# Design review: an antibody Fv against a bacterial ASCH domain-containing protein

## The starting design and how it sat

The starting design was an antibody Fv, with paired heavy and light variable domains, set against a bacterial ASCH domain-containing protein. All structures and binding outcomes here were computed rather than measured.

Target sequence: MKTAHLVILKRPYLAAILAGSKTVEFRLTKDRRAPFGCVKSGHTLYLKQSSGPVLATATVARVHTEENLTPARIRELKSCYNNEIQGPDTYWAARENANYATLIWLKDIKKIPPRTIQKTDQRPWVVLTEKENFGLL

Starting design: VH: EVQLQQSGTVLARPGTSVKMSCKASGYLFDVQDMHWVKQRPGQGLEWIGSIDPKNGKTNYKQKFKGKAKLTAVTSASTAYMEVNSLTNEDSAVYYCTRDKGNGRLDYWGQGTLVTVSA VL: DIQMTQTTSSLSASLGDRVTIGCRASQDISNFLNWYQQKPDGAVRLLIYYASRLQSGVPSRFSGSGSGTHFSLTISNLEQEDIGTYFCHQGYDSPLTFGSGTKLEIK

The predicted pose of the binder on its target:
Amino acid sequence: MKTAHLVILKRPYLAAILAGSKTVEFRLTKDRRAPFGCVKSGHTLYLKQSSGPVLATATVARVHTEENLTPARIRELKSCYNNEIQGPDTYWAARENANYATLIWLKDIKKIPPRTIQKTDQRPWVVLTEKENFGLL
Amino acid sequence: EVQLQQSGTVLARPGTSVKMSCKASGYLFDVQDMHWVKQRPGQGLEWIGSIDPKNGKTNYKQKFKGKAKLTAVTSASTAYMEVNSLTNEDSAVYYCTRDKGNGRLDYWGQGTLVTVSA
Amino acid sequence: DIQMTQTTSSLSASLGDRVTIGCRASQDISNFLNWYQQKPDGAVRLLIYYASRLQSGVPSRFSGSGSGTHFSLTISNLEQEDIGTYFCHQGYDSPLTFGSGTKLEIK
Repeated sequence: MKTAHLVILKRPYLAAILAGSKTVEFRLTKDRRAPFGCVKSGHTLYLKQSSGPVLATATVARVHTEENLTPARIRELKSCYNNEIQGPDTYWAARENANYATLIWLKDIKKIPPRTIQKTDQRPWVVLTEKENFGLL
Repeated sequence: EVQLQQSGTVLARPGTSVKMSCKASGYLFDVQDMHWVKQRPGQGLEWIGSIDPKNGKTNYKQKFKGKAKLTAVTSASTAYMEVNSLTNEDSAVYYCTRDKGNGRLDYWGQGTLVTVSA
Repeated sequence: DIQMTQTTSSLSASLGDRVTIGCRASQDISNFLNWYQQKPDGAVRLLIYYASRLQSGVPSRFSGSGSGTHFSLTISNLEQEDIGTYFCHQGYDSPLTFGSGTKLEIK
């Protein structure tokens, strides 16, 4: 079984994925943490609306990662990929000092009946395991 | 502006090898896979394989494993394909093309014509 | 391997016509279906990606539809410059595969 992930998305980003306009999920972090280094082609993503249910699944088609980012490099990524990422300028401005990037190309977007899960922490990305999977596996 | 400039026409003899190039400009070469496509005279398009230019990882259609070799030099923004042990069946136009993701081959080189004759 | 079938190998139409070119995949490829145009001089360009999305710079008279296994490309108001061969292509799984092409001629 390929690894699966719980992905927390604000409503506009999840809506864009479901509509097909957002085809790349993108994460910038200051520290080395998920999804950086944790995601590979074939992995399953459970797409959860922030403060809401899991609404869809997706399959990872391709991953590109970078580290030791500079603000200049982040601007290059925006210029090349924001049509697929669909991040507003405020998203990019808030993350100009990030050190790690993960670009994730999505395929096989499937809506599912909404599933409420019990999650009390603030992690925006969770690698699912047998012990911690919120009943999704 | 994205451009993929391919090397010129090759006239080759059977049993030899040819190495052709594809020089990219106008985009982040190391982020996106480069694909190669074969077209024999009067025939359709046939996918050969792809390369991730950042780490050199390749993926080949089975019939081209051992026949084609894909490489990339990121400092020169150039992808290469070598076709060995040439036969008449290798006479074709070979295209390089950029994968914007999920098989979206959005920019194509002009093609390199290879003619193999005795 | 996923086979892509274009049953019409050539098509002849008049300027101003609406033409539709079909493509079928041997298995469900979701919407990972692309359409390419090859001009008579050999130049290839992407027209449609994700089955129905128009590539930047492509005229809006081109449109795509379908999902799963059945797809079509429609050209409305056919123009002289639309002469060429049209290929469907799946980007779903390796090896990536093309249909055999549909040659479009203007009568």

Binder residues are labelled heavy or light, and numbering runs sequentially along each chain rather than by an antibody scheme.

The heavy chain spanned a helical face and the neighbouring strands. Heavy Leu28 lay against target Glu76, Leu77 and Cys80, while heavy Val31, Gln32 and Lys100 gathered around target Tyr81. Salt bridges joined heavy Asp30 to target Arg73, heavy Asp33 and Asp52 to target Arg62, and heavy Lys100 and Arg104 to target Glu84. The light chain covered target Gly20, Thr23, Lys107 and Asp108.

A script chose the changes and applied each round to the running best, initially this design.

## Light CDR3 and heavy CDR1

In round 1, light D93E left predicted binding about the same. Neither aspartate nor the longer glutamate held a steady contact with the target, so there was probably little to gain or lose by extending the same charge. The change was not kept.

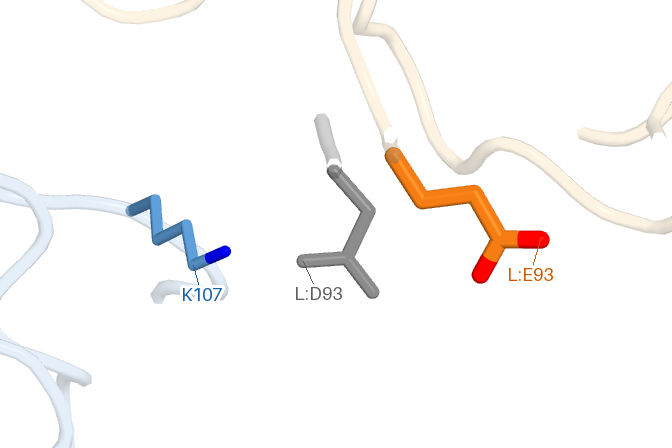
Light D93E is shown with target Lys107, with the old side chain gray, the new one orange and the target residue blue. These views use one predicted model apiece and draw its polar contacts as dashes; the description keeps to bonds found in a majority of the models.

In round 2, heavy V31Q made the modelled binder less sticky toward the target. Valine had rested against target His64 and Tyr81 and hydrogen-bonded through its backbone to target Arg62. The glutamine variant could not be placed reliably and was dropped. A compact, nonpolar side chain may suit those rings better than a long, polar one.

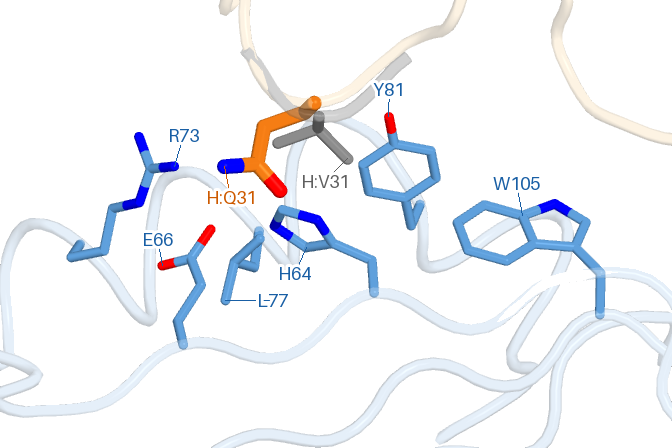
Heavy V31Q is laid onto the earlier design's pose, with target His64, Leu77, Tyr81 and Trp105.

Computationally, the binder carrying heavy Q32D in round 3 bound far more favorably than the running best. Aspartate both touched and hydrogen-bonded to target Tyr81, as glutamine had, so the contacts alone did not explain the gain. A charged carboxylate may accept a stronger hydrogen bond from the tyrosine hydroxyl. Heavy Asp30 also came near the like-charged target Glu66. The change was carried forward.

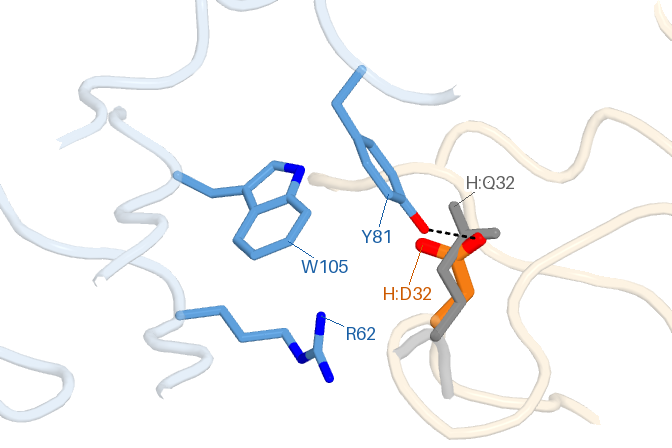
Heavy Q32D is shown with target Arg62, Tyr81 and Trp105.

Introduced together in round 4, heavy V31I and D32F greatly loosened predicted binding. Both original residues had leaned on target Tyr81, and the variant had no dependable placement. Added bulk and the loss of aspartate's hydrogen bond were plausible causes, though this round could not separate the changes. Neither was kept.

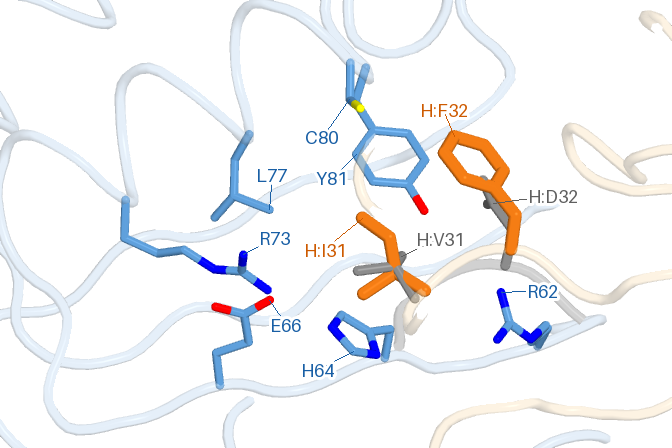
Heavy V31I and D32F are shown with target Arg62, His64, Cys80 and Tyr81.

## Light CDR1, light CDR2 and heavy CDR3

The takeaway for light R53S in round 5 was that predicted binding deteriorated. Arginine had hydrogen-bonded to the backbone of target Gly20, whereas serine made no lasting contact, probably for lack of reach. The salt bridge from heavy Asp52 to target Arg62 also disappeared. Arginine stayed.

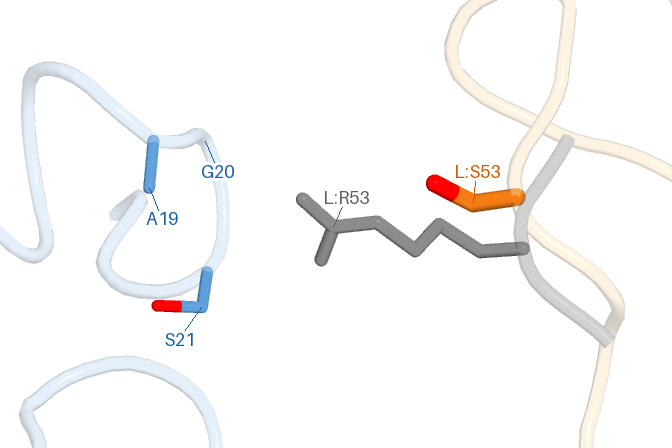
Light R53S is shown with target Ala19, Gly20 and Ser21.

With heavy G101L in round 6, computed binding suffered badly. Glycine had only grazed target Trp105, and the leucine variant gave no trustworthy complex. The flanking heavy Lys100 and Asn102 had hydrogen-bonded to target Trp105 and Leu106, so glycine may have allowed the close approach or backbone shape this loop needed. It was retained.

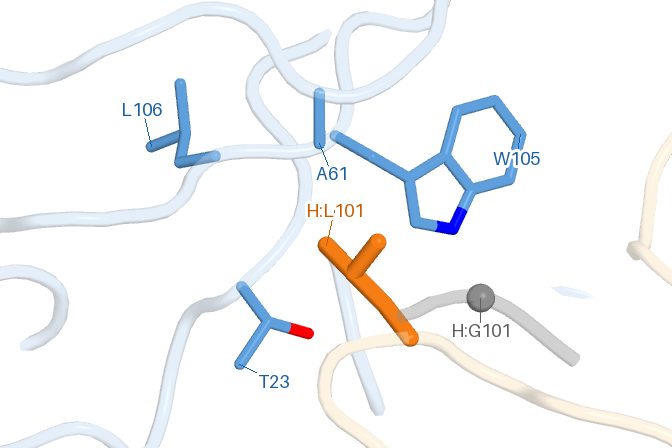
Heavy G101L is shown with target Thr23, Ala61, Trp105 and Leu106.

In round 7, light F32E and Y50F together rendered the modelled binder stickier. Light Glu32 lay against target Lys107, as phenylalanine had, and light Phe50 kept the ring's contact with target Thr23. An acid near lysine may be favorable, although no salt bridge appeared, and the tyrosine hydroxyl had shown no hydrogen bond to the target. Neither change could be credited alone, and both were carried forward.

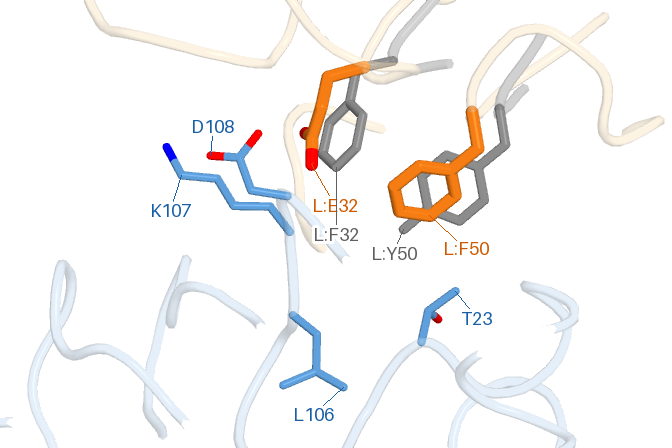
Light F32E and Y50F are shown with target Thr23, Leu106, Lys107 and Asp108.

The round 8 binder, carrying light R53N, was computed to bind less favorably than the running best. Asparagine preserved the hydrogen bond to the backbone of target Gly20 but lacked arginine's packing there. Light Tyr92 gained contact with target Lys107, while target Arg62 lost its packing with heavy Asp33 and its bridge to heavy Asp52. The hydrogen bond alone was apparently insufficient, and the change was dropped.

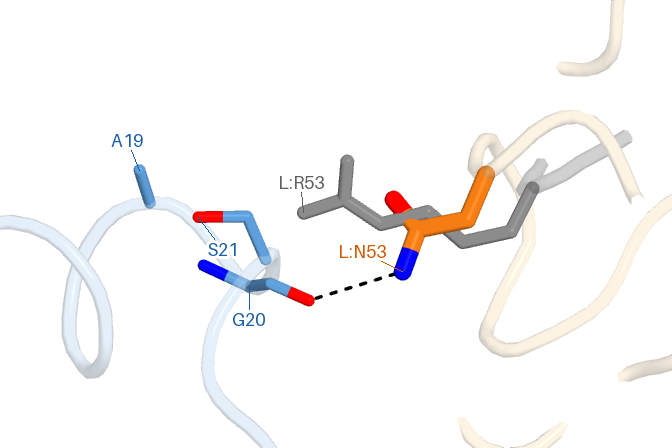
Light R53N is shown with target Ala19, Gly20 and Ser21.

## Around target Tyr81 and Lys107

Built into the running best in round 9, heavy D32N and light E32A sharply weakened predicted binding. Asparagine retained aspartate's hydrogen bond and packing with target Tyr81, while alanine gave up glutamate's contact with target Lys107. Heavy Leu28 gained contact with target Arg73. Each change removed a negative charge, and either or both could have caused the decline. Both were discarded.

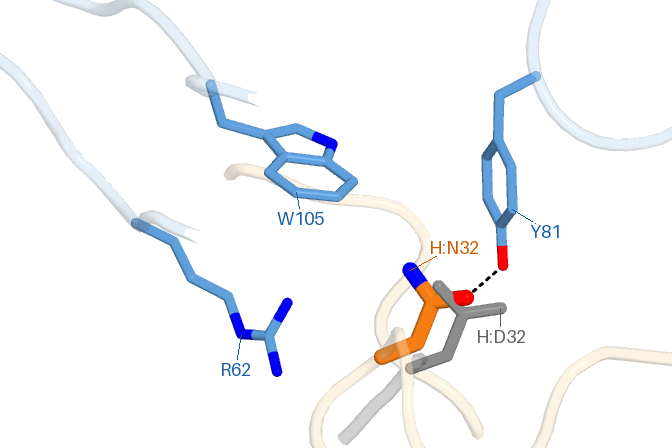
Heavy D32N is shown with target Arg62, Tyr81 and Trp105.

For heavy D32F alone, in round 10, the result was a steep fall in expected binding. Phenylalanine could not supply aspartate's hydrogen bond to target Tyr81, and the binder's position became uncertain. This change was therefore damaging even without heavy V31I, plausibly because the site favored a polar group. Aspartate stayed.

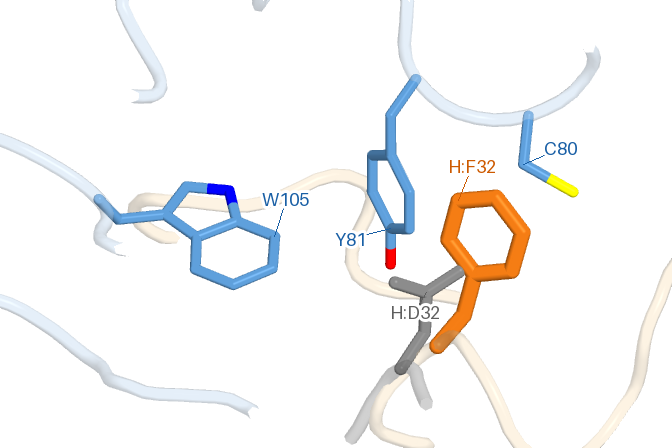
Heavy D32F is shown with target Cys80, Tyr81 and Trp105.

## Along the target's strands and loops

With heavy K54R and G101L in round 11, predicted binding suffered severely. Lysine had hydrogen-bonded to the backbone of target Thr65, and glycine had brushed target Trp105, but the variant's contacts could not be read reliably. The leucine had already been very costly alone, so this round said little about the arginine. Neither was kept.

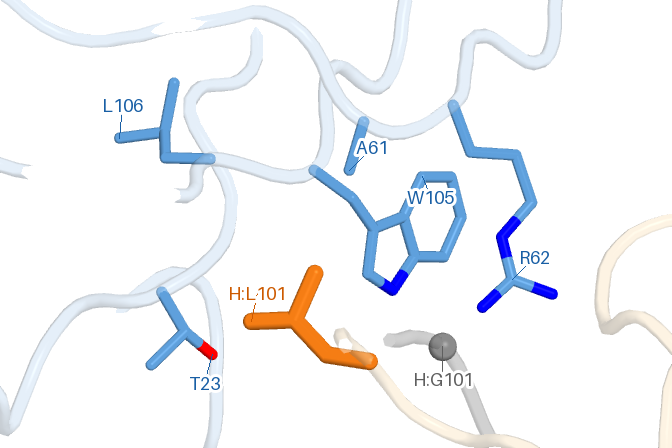
Heavy G101L is shown with target Thr23, Ala61, Arg62, Trp105 and Leu106.

In round 12, light R53N and Y92D made the modelled binder far less sticky. Light Tyr92 had rested on and hydrogen-bonded to target Asp108. Aspartate kept the backbone hydrogen bond to target Lys107 but put a negative charge beside target Asp108, which light Glu32 now also approached. Light Asn53 again lacked packing on target Gly20, and the same contacts with target Arg62 vanished as in round 8, although heavy Asp30 moved clear of target Glu66. The decline exceeded that for light R53N alone, suggesting an added cost from repulsion or the missing ring. The pair was rejected.

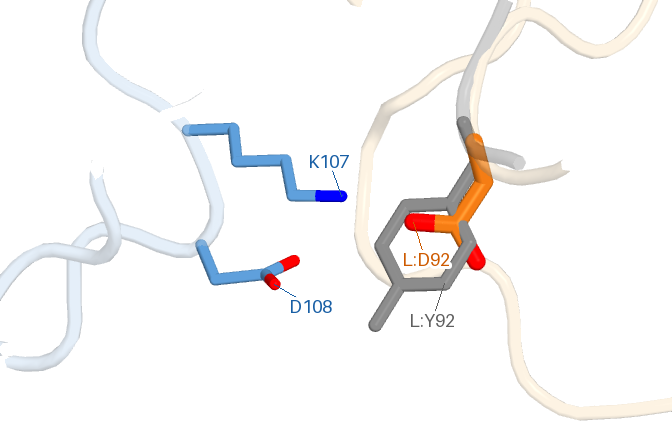
Light Y92D is shown with target Lys107 and Asp108.

Computationally, the binder carrying heavy D33L in round 13 bound more favorably than the running best. Aspartate had both packed against target Arg62 and formed a salt bridge with it, whereas leucine kept only the packing. Since heavy Asp52 still paired with that arginine, a nonpolar neighbour may have covered its side chain without the cost of stripping water from another acid. The change was carried forward.

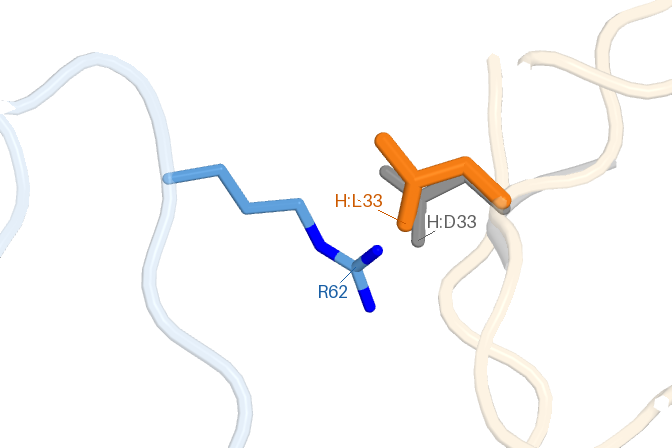
Heavy D33L is shown with target Arg62.

## The target's helical face

Introduced in round 14, heavy R104K greatly loosened predicted binding. Arginine had formed a salt bridge with target Glu84, but lysine found no stable contact despite carrying the same charge. Heavy Asp32 also lost its packing on target Tyr81, and heavy Asn102 its hydrogen bond to the backbone of target Leu106. Arginine's reach and broad guanidinium group may have helped seat the whole loop. It was retained.

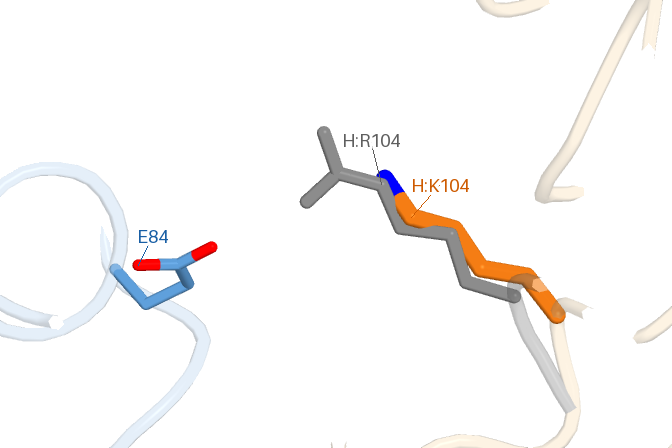
Heavy R104K is shown with target Glu84.

The takeaway for heavy D32Y with light E32F, in round 15, was that computed binding deteriorated. Tyrosine lay against target Cys80 and Tyr81 without aspartate's hydrogen bond, while the restored light Phe32 still touched target Lys107.

Other contacts shifted too. Heavy Val31 gained a backbone hydrogen bond to target Tyr81, light Tyr92 met target Lys107, and heavy Lys54 traded its bond to target Thr65 for packing on target His64. Heavy Leu28 lost target Leu77, and heavy Asp52 lost its bridge to target Arg62. A ring could thus fit at heavy position 32, apparently by rearranging the interface. The two changes' effects were not separable, and neither was kept.

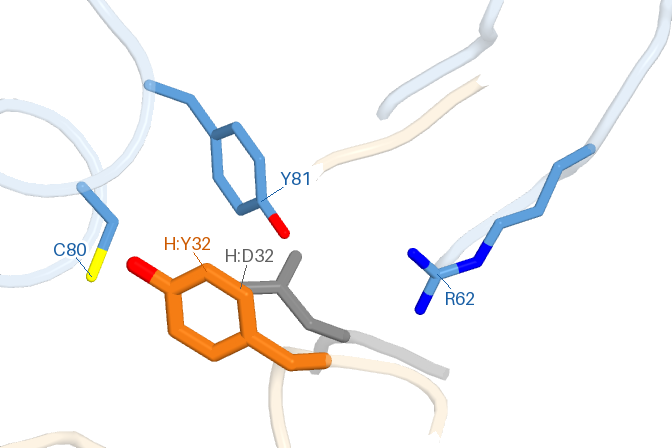
Heavy D32Y is shown with target Arg62, Cys80 and Tyr81.

With heavy D30Q in round 16, predicted binding suffered. Aspartate had bridged to target Arg73 while sitting near the acidic target Glu66. Glutamine only skimmed those residues and target His64. The salt bridge seemed worth more than relief from the repulsion, and aspartate stayed.

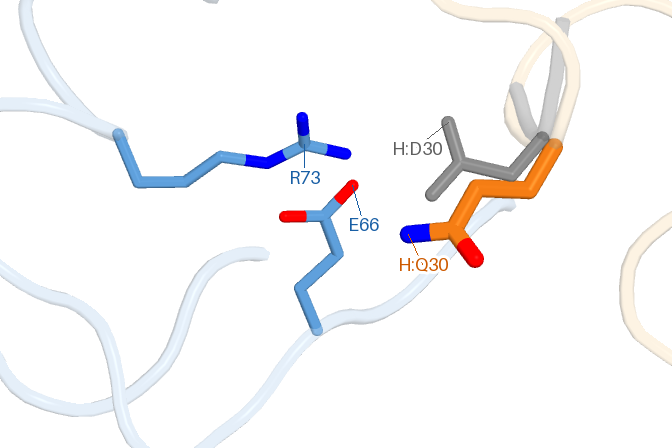
Heavy D30Q is shown with target Glu66 and Arg73.

In round 17, heavy K100N left the modelled binder much less sticky. Lysine had stretched along target Tyr81, hydrogen-bonded to the backbone of target Cys80 and bridged to target Glu84. Asparagine offered only a hydrogen bond to target Glu84 and the existing backbone bond to target Trp105. Heavy Leu28 gained contact with target Tyr81, while light Tyr92 lost its hydrogen bond to target Asp108. Lysine's length and charge probably both mattered, and it was retained.

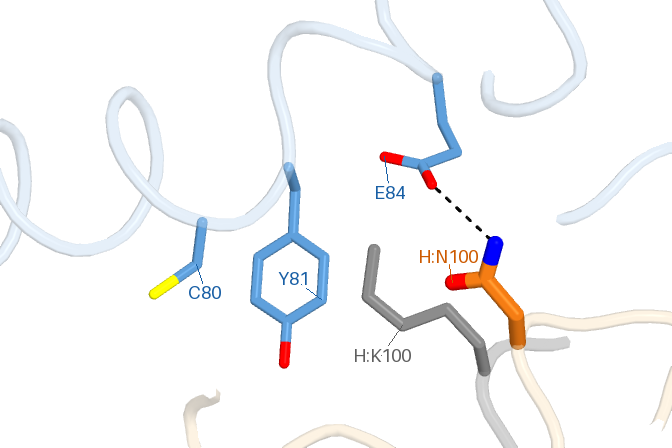
Heavy K100N is shown with target Cys80, Tyr81 and Glu84.

## The whole interface

The overall best design came from round 13 and carried heavy Q32D and D33L with light F32E and Y50F. It was predicted to bind far better than the start, through a confidently modelled interface.

Final design: VH: EVQLQQSGTVLARPGTSVKMSCKASGYLFDVDLMHWVKQRPGQGLEWIGSIDPKNGKTNYKQKFKGKAKLTAVTSASTAYMEVNSLTNEDSAVYYCTRDKGNGRLDYWGQGTLVTVSA VL: DIQMTQTTSSLSASLGDRVTIGCRASQDISNELNWYQQKPDGAVRLLIYFASRLQSGVPSRFSGSGSGTHFSLTISNLEQEDIGTYFCHQGYDSPLTFGSGTKLEIK

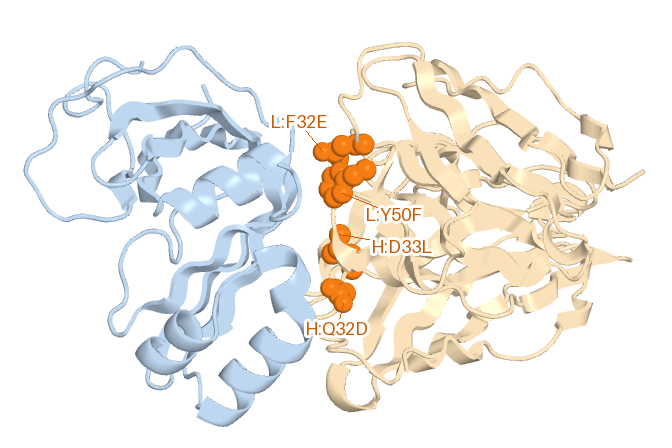
The whole final complex is shown with the target pale blue, the binder pale orange and the side chains that differ from the start as orange spheres.

## What this target wants from a binder

On the helical face, the predictions favored a short acid at heavy position 32 against target Tyr81, the clearest gain from a single change, with compact heavy Val31 beside it. They also favored long, basic heavy Lys100 and Arg104 at target Glu84, and acidic heavy Asp30 at target Arg73. At target Arg62, nonpolar heavy Leu33 alongside acidic heavy Asp52 was preferred to paired acids.

On the light chain, the predictions favored long Arg53 reaching the backbone of target Gly20, and aromatic Tyr92 against target Asp108. Light Glu32 and Phe50, facing target Lys107 and Thr23, were supported only as a pair.

The predictions argued against leucine in place of heavy Gly101, phenylalanine at heavy position 32, glutamine at heavy positions 30 and 31, and probably an acid at light position 92. They also disfavored the shorter replacements tried for heavy Lys100, heavy Arg104 and light Arg53, even when the charge or a hydrogen bond was preserved.